Student: The target is a dinitrogenase iron-molybdenum cofactor biosynthesis domain-containing protein from Sulfuracidifex, possibly just one domain of it: MICTTVDKDMRIQVFSKGELMILYDPEKKEVVYKEDNVALKSKARRPEATKECIKLKADTILGAHGSFCFPSFMMGRKAGKKLIYADPGTPVFEVKGKEVTISEVLYSSFTAMKERLTEHHT

The starting binder is a nanobody: QVQLVESGGGVVQAGGSLRLSCAASGSTSNILRMAWYRQAPGNVRRLVAAISLVSGSINYEDSVRGRFTISRDNAENTVSLQMNSLKPEDTAIYYCNVFQVVPGTSDHTNSWGQGTQVTVSS

Backbone model:
Amino acid sequence: MICTTVDKDMRIQVFSKGELMILYDPEKKEVVYKEDNVALKSKARRPEATKECIKLKADTILGAHGSFCFPSFMMGRKAGKKLIYADPGTPVFEVKGKEVTISEVLYSSFTAMKERLTEHHT
Amino acid sequence: QVQLVESGGGVVQAGGSLRLSCAASGSTSNILRMAWYRQAPGNVRRLVAAISLVSGSINYEDSVRGRFTISRDNAENTVSLQMNSLKPEDTAIYYCNVFQVVPGTSDHTNSWGQGTQVTVSS
């Protein structure tokens, strides 16, 4: 089971923006769980989305590029989850995903900081 | 395995109310979502209402929003559906559904009740 966040068209979105949280079965190509992404109401959206995926007992957590900031990455690793990423807007039914690397964690962490800093300047 | 016992179906006049109840017993420790589905003659089974035990989110089919209320009793693993302002188009077999993790595994499964008939007459 893959846990991820998507928009209403089932396209992968970064954890801080995806409207829906889903469990996806890639073998059956089937969405088996779909609910609002409650992490959007949190101050720490990326870690909260990761925590919810762990509660759902997914074996794999998929984030759009920019989703796996350092706290989210460490949480998923400590829970023994496979962590993969793909481009935002990719249809979930077509996703292949790449294993999360240190460069993805750095990019995601910088993106998360930029989002927090720009709320004052935007 | 989880066992589901449904009750509360029957025949009611349009504008009337019914309350469905579903008690889950057996292997209930890893329930992620409890839901009601319905199936009208000649149609596919469709979601009516769901409550996530992970996030607490509640979702309704658009046609029942504001008329139906799903609720859960945590202590007894019971899910209920209060159906008000019933219409003839609500006539269907109503199924209790439990989505859970199979104990001792990472596999997810759906369990279904036997169904209870709801008939709304003009």
């Amino acid at each position: 089971m893959i846990c991820t966040t998507v928009d209403k068209d089932m396209r992968i979105q970064v954890f801080s923006k995806g409207e829906l949280m889903i469990l996806y079965d890639p073998e059956k190509k089937e969405v088996v769980y779909k609910e609002d992404n409650v992490a959007l109401k949190s101050k720490a959206r990326r870690p909260e989305a990761t925590k919810e995926c762990i509660k759902l007992k997914a074996d794999t957590i998929l984030g759009a590029h920019g989703s796996f900031c350092f706290p989210s990455f460490m949480m998923g690793r400590k829970a023994g989850k496979k962590l993969i990423y793909a481009d935002p807007g990719t249809p979930v039914f077509e996703v292949k995903g790449k294993e999360v690397t240190i460069s993805e964690v750095l990019y995601s962490s910088f993106t998360a900081m930029k989002e927090r800093l720009t709320e004052h300047h935007t | 395995q989880v066992q589901l016992v449904e009750s509360g179906g029957g025949v009611v006049q349009a504008g009337g109310s019914l309350r469905l109840s579903c008690a889950a017993s057996g292997s209930t420790s890893n329930i992620l979502r409890m839901a009601w589905y319905r199936q009208a003659p000649g149609n596919v089974r469709r979601l009516v209402a769901a409550i996530s035990l992970v996030s607490g989110s509640i979702n309704y089919e658009d046609s029942v929003r504001g008329r139906f209320t799903i609720s859960r009793d945590n202590a007894e693993n019971t899910v209920s559906l209060q159906m008000n302002s019933l219409k003839p188009e609500d006539t269907a077999i109503y199924y209790c559904n439990v989505f859970q993790v199979v104990p001792g595994t990472s596999d997810h499964t759906n369990s279904w009740g036997q169904g209870t008939q709801v008939t709304v007459s003009s």

With each chain numbered sequentially, how does it sit?

Tutor: The structures, and every effect on binding, are computational judgments rather than measurements. In CDR1, Leu32 rests on target Leu56 and Arg33 on target Tyr33. CDR2 spans the target's strand residues Tyr33 and Glu35 and helical Val38, Lys55 and Leu56. CDR3 reaches target Leu23, Val32, Tyr33 and Leu56, plus Met1 and Lys57 in loops.

Student: Taking the best design so far as the parent sequence, I begin with binder Arg33 to Tyr, changing that contact with target Tyr33. Does the variant gain or lose predicted affinity?

Tutor: It loses predicted affinity. No reliable pose emerges, so I can only infer that a rigid ring suits this spot less than flexible, charged arginine.

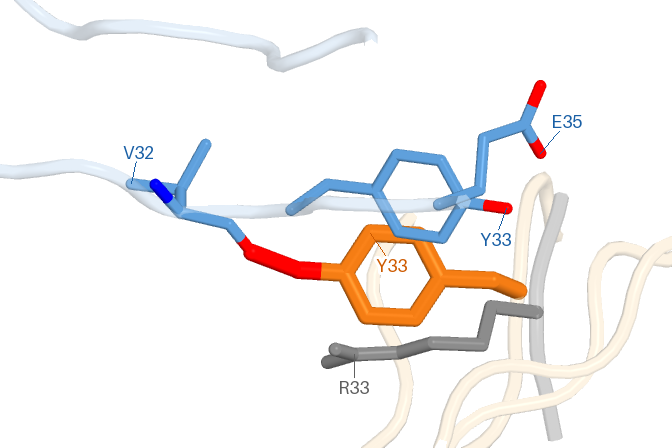
Binder Arg33 to Tyr near target Val32, Tyr33 and Glu35, with the old side chain gray, the new one orange and target residues blue. Dashes in these pictures mark polar contacts in a single prediction; a bond that most other predictions lack is treated as absent in the text.

Student: True or false: with that same Arg33 changed to Trp, the binder is predicted to bind less well than the parent sequence.

Tutor: True, far less well, and its placement is uncertain. The larger ring may aggravate crowding beside target Tyr33.

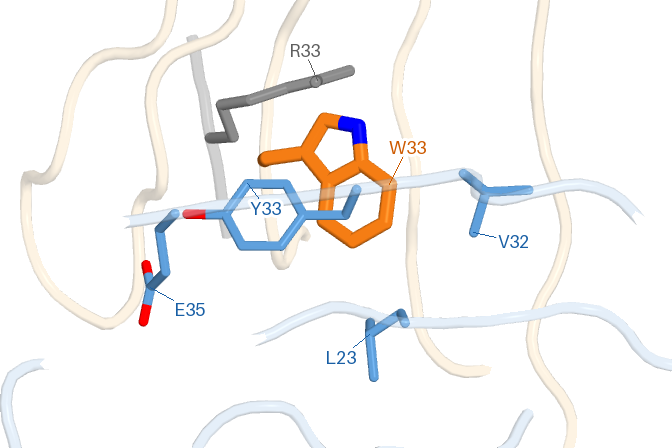
Binder Arg33 to Trp near target Leu23, Val32, Tyr33 and Glu35.

Student: Can binder Ser52 to Asn with His108 to Tyr be regarded as beneficial?

Tutor: Ser52 hydrogen-bonds to target Tyr33 and touches Glu35. His108, in CDR3, lies against target Met1, Leu23 and Lys57 and hydrogen-bonds to the Leu56 backbone. The pair is predicted to be detrimental. Without a trustworthy pose, I cannot assign that to either mutation.

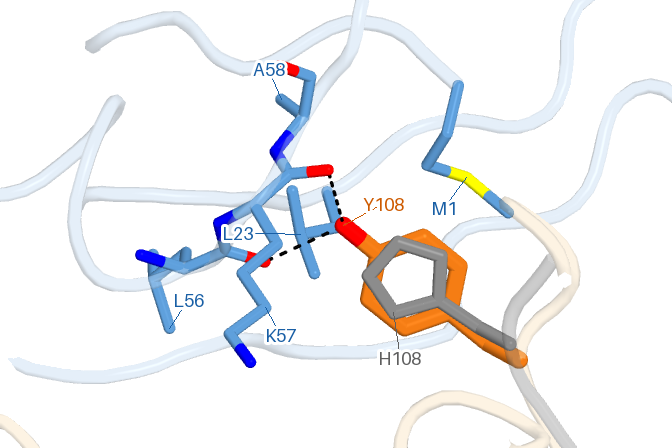
Binder His108 to Tyr among target Met1, Leu23, Leu56, Lys57 and Ala58.

Student: How does binder Val54 to Gly with Val101 to Phe compare with the parent sequence?

Tutor: Val54, in CDR2, sits against target Lys55 and Leu56, and Val101, in CDR3, against target Lys57. The variant falls short in predicted affinity and has no settled pose. Glycine removes a nonpolar side chain while phenylalanine adds bulk, and either could spoil the fit.

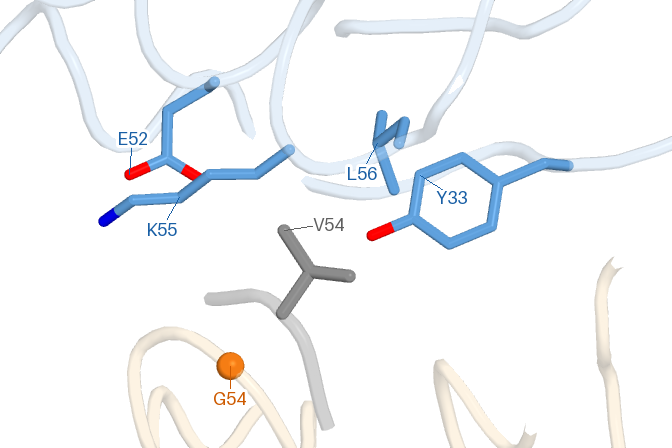
Binder Val54 to Gly near target Tyr33, Glu52, Lys55 and Leu56.

Student: After binder His108 to Tyr, in that site by target Met1 and Leu23, together with Asn110 to Glu, does the binder attach better?

Tutor: Asn110, also in CDR3, has no lasting target contact. The variant is modelled to attach less well. Its pose is unresolved, so the ring, the added charge or their combination could be responsible.

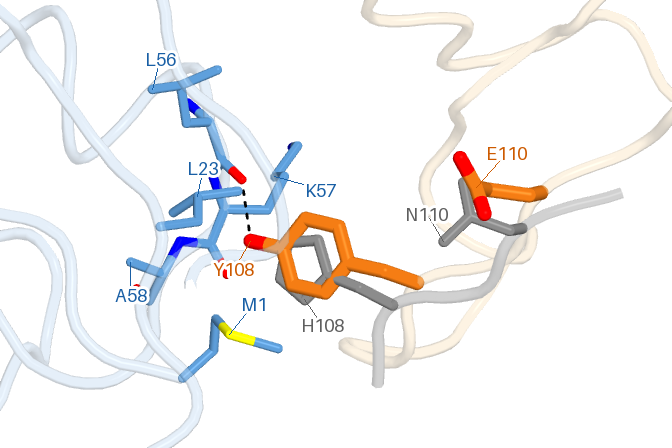
Binder His108 to Tyr and Asn110 to Glu, with target Met1, Leu23, Leu56, Lys57 and Ala58.

Student: If binder Val101, which leans on target Lys57, became Asp, would you expect a stronger or weaker binder?

Tutor: Much weaker by prediction, with no dependable pose. An acid beside lysine sounds attractive, but lysine also has a long hydrocarbon stem. Valine may rest on that stem, where a carboxylate would be costly to bury.

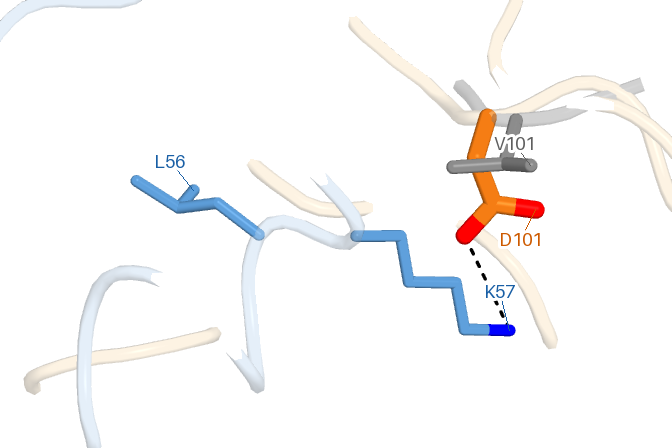
Binder Val101 to Asp beside target Leu56 and Lys57.

Student: Does binder Ser52 to Ala with Ser106 to Asn gain or lose affinity?

Tutor: Ser52 has its hydrogen bond to target Tyr33 and contact with Glu35, while Ser106, in CDR3, only grazes target Lys57 and Asp59. The variant gains predicted affinity and becomes the parent sequence. Ala52 still touches Glu35, and Asn106 makes no persistent contact. The serine's hydrogen bond seems dispensable, though neither mutation can be credited alone.

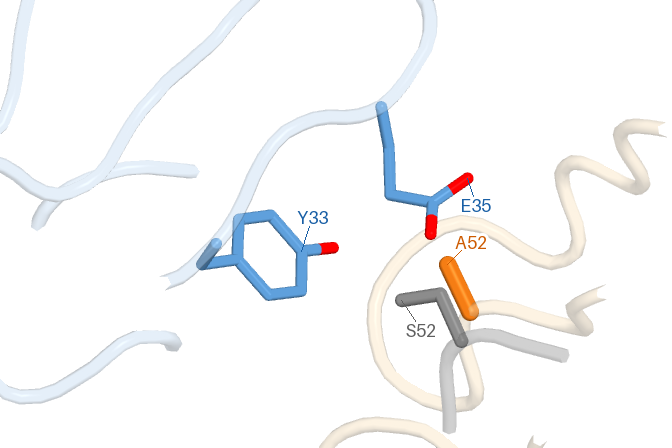
Binder Ser52 to Ala beside target Tyr33 and Glu35.

Student: True or false: changing binder Ala52, which touches target Glu35, to Tyr lowers predicted binding.

Tutor: False; it is predicted to bind better, and Tyr52 is carried forward. The ring lies across target Tyr33, Lys34 and Glu35, and binder Ser55 gains a hydrogen bond to Glu35. Binder Arg33 gives up its packing on Tyr33 and a salt bridge it had with Glu35. Broader coverage of the strand apparently outweighs those losses.

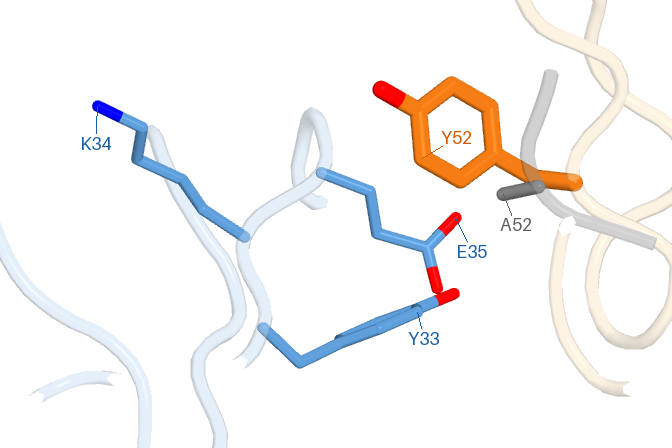
Binder Ala52 to Tyr beside target Tyr33, Lys34 and Glu35.

Student: Would binder Tyr52 to Arg with Ser55 to Arg be beneficial for engagement?

Tutor: Tyr52 covers that strand, and its CDR2 neighbor Ser55 bonds to target Glu35 and touches Val38. The pair is predicted to be strongly detrimental, and no convincing pose forms. Despite the target's nearby glutamates, two long cations probably cannot replace a flat ring and a small hydroxyl.

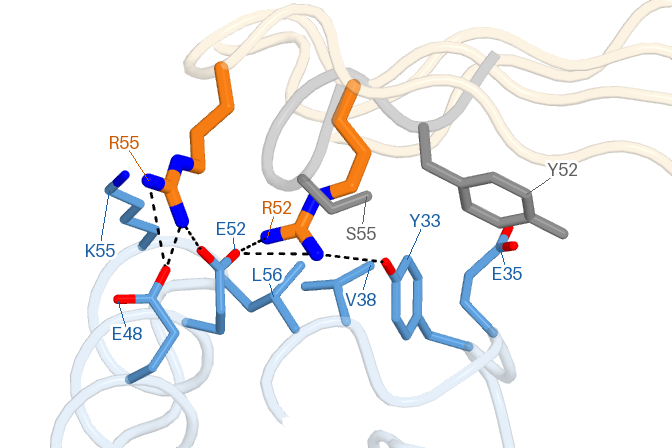
Binder Tyr52 to Arg and Ser55 to Arg near target Tyr33, Glu35, Val38, Glu48 and Glu52.

Student: Binder Val54 rests on target Lys55 and Leu56. How does Val54 to Met compare with the parent sequence?

Tutor: It falls far short in predicted affinity. Methionine touches the same two residues, so the contacts do not explain the drop. Perhaps compact, branched valine fits the helix more snugly.

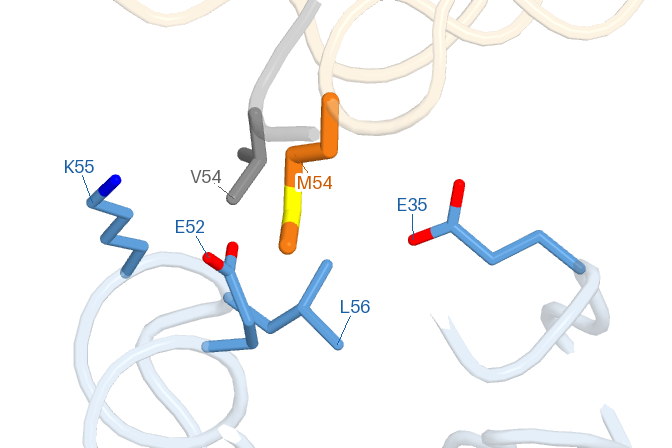
Binder Val54 to Met near target Glu35, Glu52, Lys55 and Leu56.

Student: Does the binder attach better after its Asn30 to Tyr and His108 to Tyr?

Tutor: Asn30, in CDR1, has no regular target contact, while His108 touches target Met1, Leu23 and Lys57 and bonds to the Leu56 backbone. It is predicted to attach better, and both mutations join the parent sequence. Tyr30 packs against Lys57. Tyr108 stays on Met1 and Leu23 and hydrogen-bonds to the backbone of Leu56, Lys57 and Ala58, although binder Phe99 leaves Leu23. Those added contacts plausibly help, but Tyr108 also appears in two poorer variants, so its value may depend on the surrounding sequence.

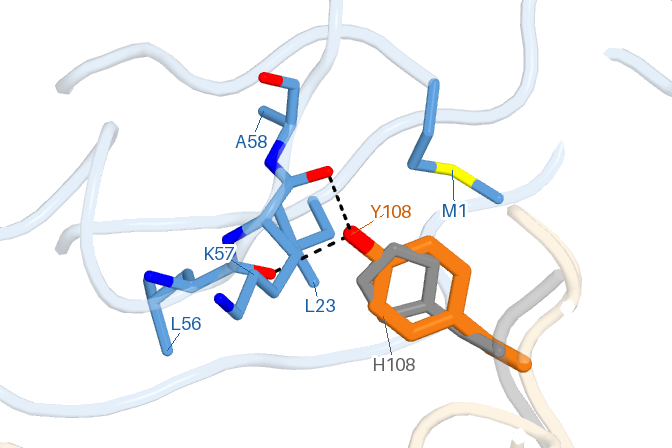
Binder His108 to Tyr with target Met1, Leu23, Leu56, Lys57 and Ala58.

Student: Binder Tyr108 makes those backbone bonds, and Ser55 bonds to target Glu35. Would Ser55 to Gly with Tyr108 to Ala give a stronger or weaker binder?

Tutor: Far weaker, as computed, and the pose becomes uncertain. Both mutations remove hydrogen-bonding side chains, and alanine would leave the space by target Met1 and Leu23 unfilled. Their shares cannot be separated.

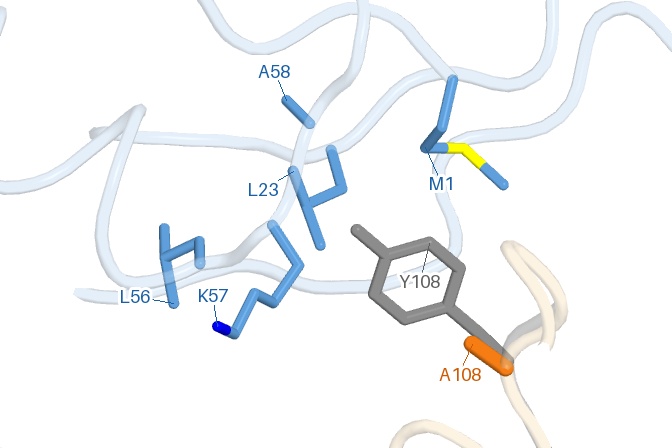
Binder Tyr108 to Ala, overlaid on the parent sequence's pose, with target Met1, Leu23, Leu56, Lys57 and Ala58.

Student: Is affinity gained or lost with binder Arg33 to Phe and Phe99 to Val?

Tutor: Arg33 now only brushes target Tyr33, while Phe99, in CDR3, presses on target Val32 and Tyr33. Predicted affinity drops sharply, with no credible pose. This agrees with the other aromatic replacements of Arg33, though shrinking Phe99 may also cost nonpolar packing.

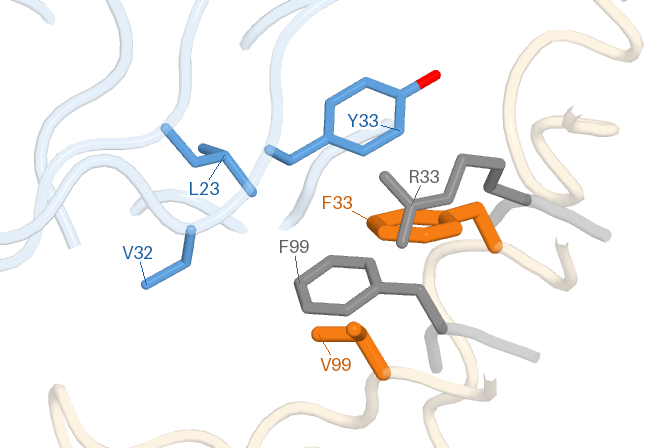
Binder Phe99 to Val and Arg33 to Phe near target Leu23, Val32 and Tyr33.

Student: True or false: with binder Thr28 to Ile, the design no longer binds as well as the parent sequence.

Tutor: Thr28 lies in CDR1 with no stable target contact. False; it is predicted to bind better, so Ile28 stays. Isoleucine makes no stable contact either, but binder Tyr30 gains a hydrogen bond to the backbone of target Lys55, and binder Asn106 one to that of Met1. The effect is presumably indirect, perhaps through loop positioning.

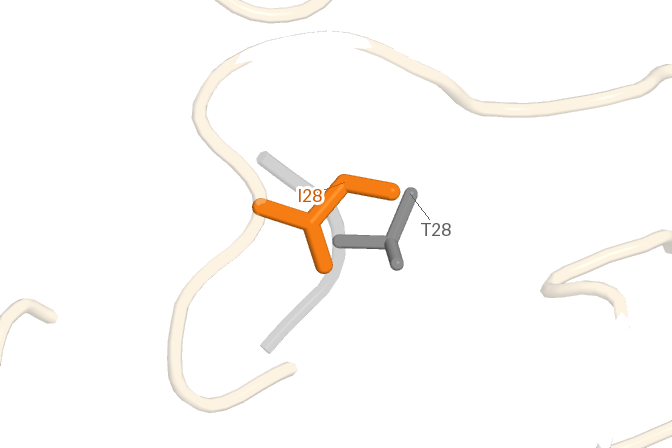
Binder Thr28 to Ile, with no target residue near enough to show.

Student: Can binder Tyr30 to Pro with Ser55 to Arg be considered beneficial?

Tutor: Tyr30 bonds to the target's Lys55 backbone and lies on Lys57; binder Ser55 meets target Glu35 and Val38. The prediction is heavily detrimental, without a well-defined pose. Proline lacks the hydroxyl and could distort CDR1, while arginine may be too large, as both variants carrying Arg55 fare badly.

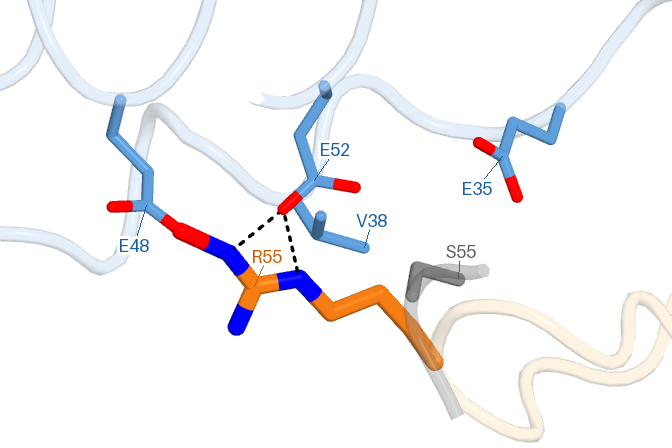
Binder Ser55 to Arg near target Glu35, Val38, Glu48 and Glu52.

Student: How does binder Tyr52 to Ser with Ser55 to Asn compare with the parent sequence?

Tutor: Tyr52 currently covers target Tyr33 and Glu35, and Ser55 retains its contacts with Glu35 and Val38. The variant falls well short in modelled affinity. Binder Ser52 hardly reaches the strand, and Asn106 loses its bond to target Met1. Yet Asn55 keeps serine's contacts and adds packing and a hydrogen bond with target Glu52, while binder Arg33 and Phe99 regain target Tyr33 and Leu23, respectively. These gains seemingly cannot make up for the missing ring, although neither mutation is isolated here.

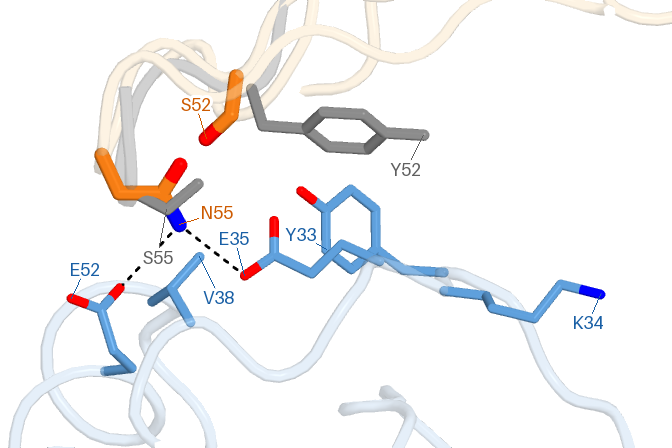
Binder Ser55 to Asn and Tyr52 to Ser with target Tyr33, Lys34, Glu35, Val38 and Glu52.

Student: After binder Tyr30 to Gln and Pro103 to Asp, does it attach better?

Tutor: Both Tyr30 and CDR3's Pro103 rest on target Lys57, with Tyr30 also bonding to the target's Lys55 backbone. It is expected to attach less well. Gln30 keeps the Lys57 contact but lacks the hydrogen bond, and Asp103 holds no steady contact. Either loss could matter, and again an aspartate near this lysine brings no evident reward.

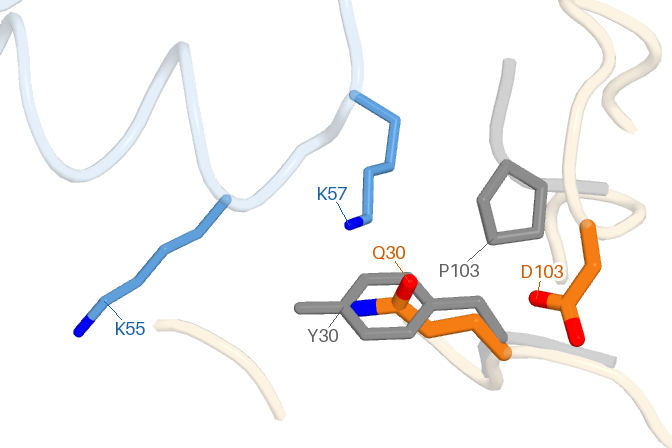
Binder Tyr30 to Gln and Pro103 to Asp near target Lys55 and Lys57.

Student: Which design is best overall?

Tutor: The one carrying Thr28 to Ile, Asn30 to Tyr, Ser52 to Tyr, Ser106 to Asn and His108 to Tyr. It has a confidently modelled interface and is predicted to bind far better than the start: QVQLVESGGGVVQAGGSLRLSCAASGSISYILRMAWYRQAPGNVRRLVAAIYLVSGSINYEDSVRGRFTISRDNAENTVSLQMNSLKPEDTAIYYCNVFQVVPGTNDYTNSWGQGTQVTVSS

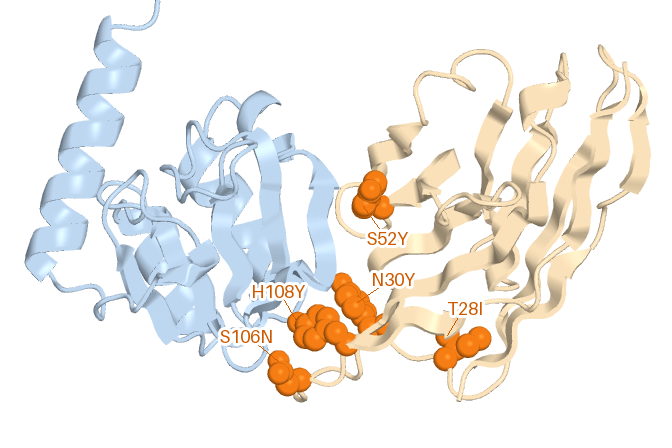
The whole final complex, with the target pale blue, the binder pale orange and side chains differing from the start as orange spheres.

Student: What does this target want from a binder?

Tutor: The predictions favor aromatic coverage of the target's strand, with binder Tyr52 over Tyr33 and Glu35, and Phe99 over Val32 and Tyr33. Small, polar binder Ser55 supplies a hydrogen bond to Glu35. Around target Lys55, Leu56 and Lys57, they favor nonpolar packing from binder Leu32, Val54, Val101 and Pro103. Binder Tyr30 and Tyr108 combine packing with hydrogen bonds to the target's backbone, and Asn106 adds one at Met1. Ile28 appears to help indirectly.

On the binder, they argue against aromatics at 33, methionine at 54 and aspartate at 101. Less certainly, because the mutations come in pairs, they disfavor arginine at 52 or 55, aspartate at 103, and removing the rings at 30, 52, 99 or 108. Close packing and well-placed hydrogen bonds seem to suit this surface better than simply adding opposite charges.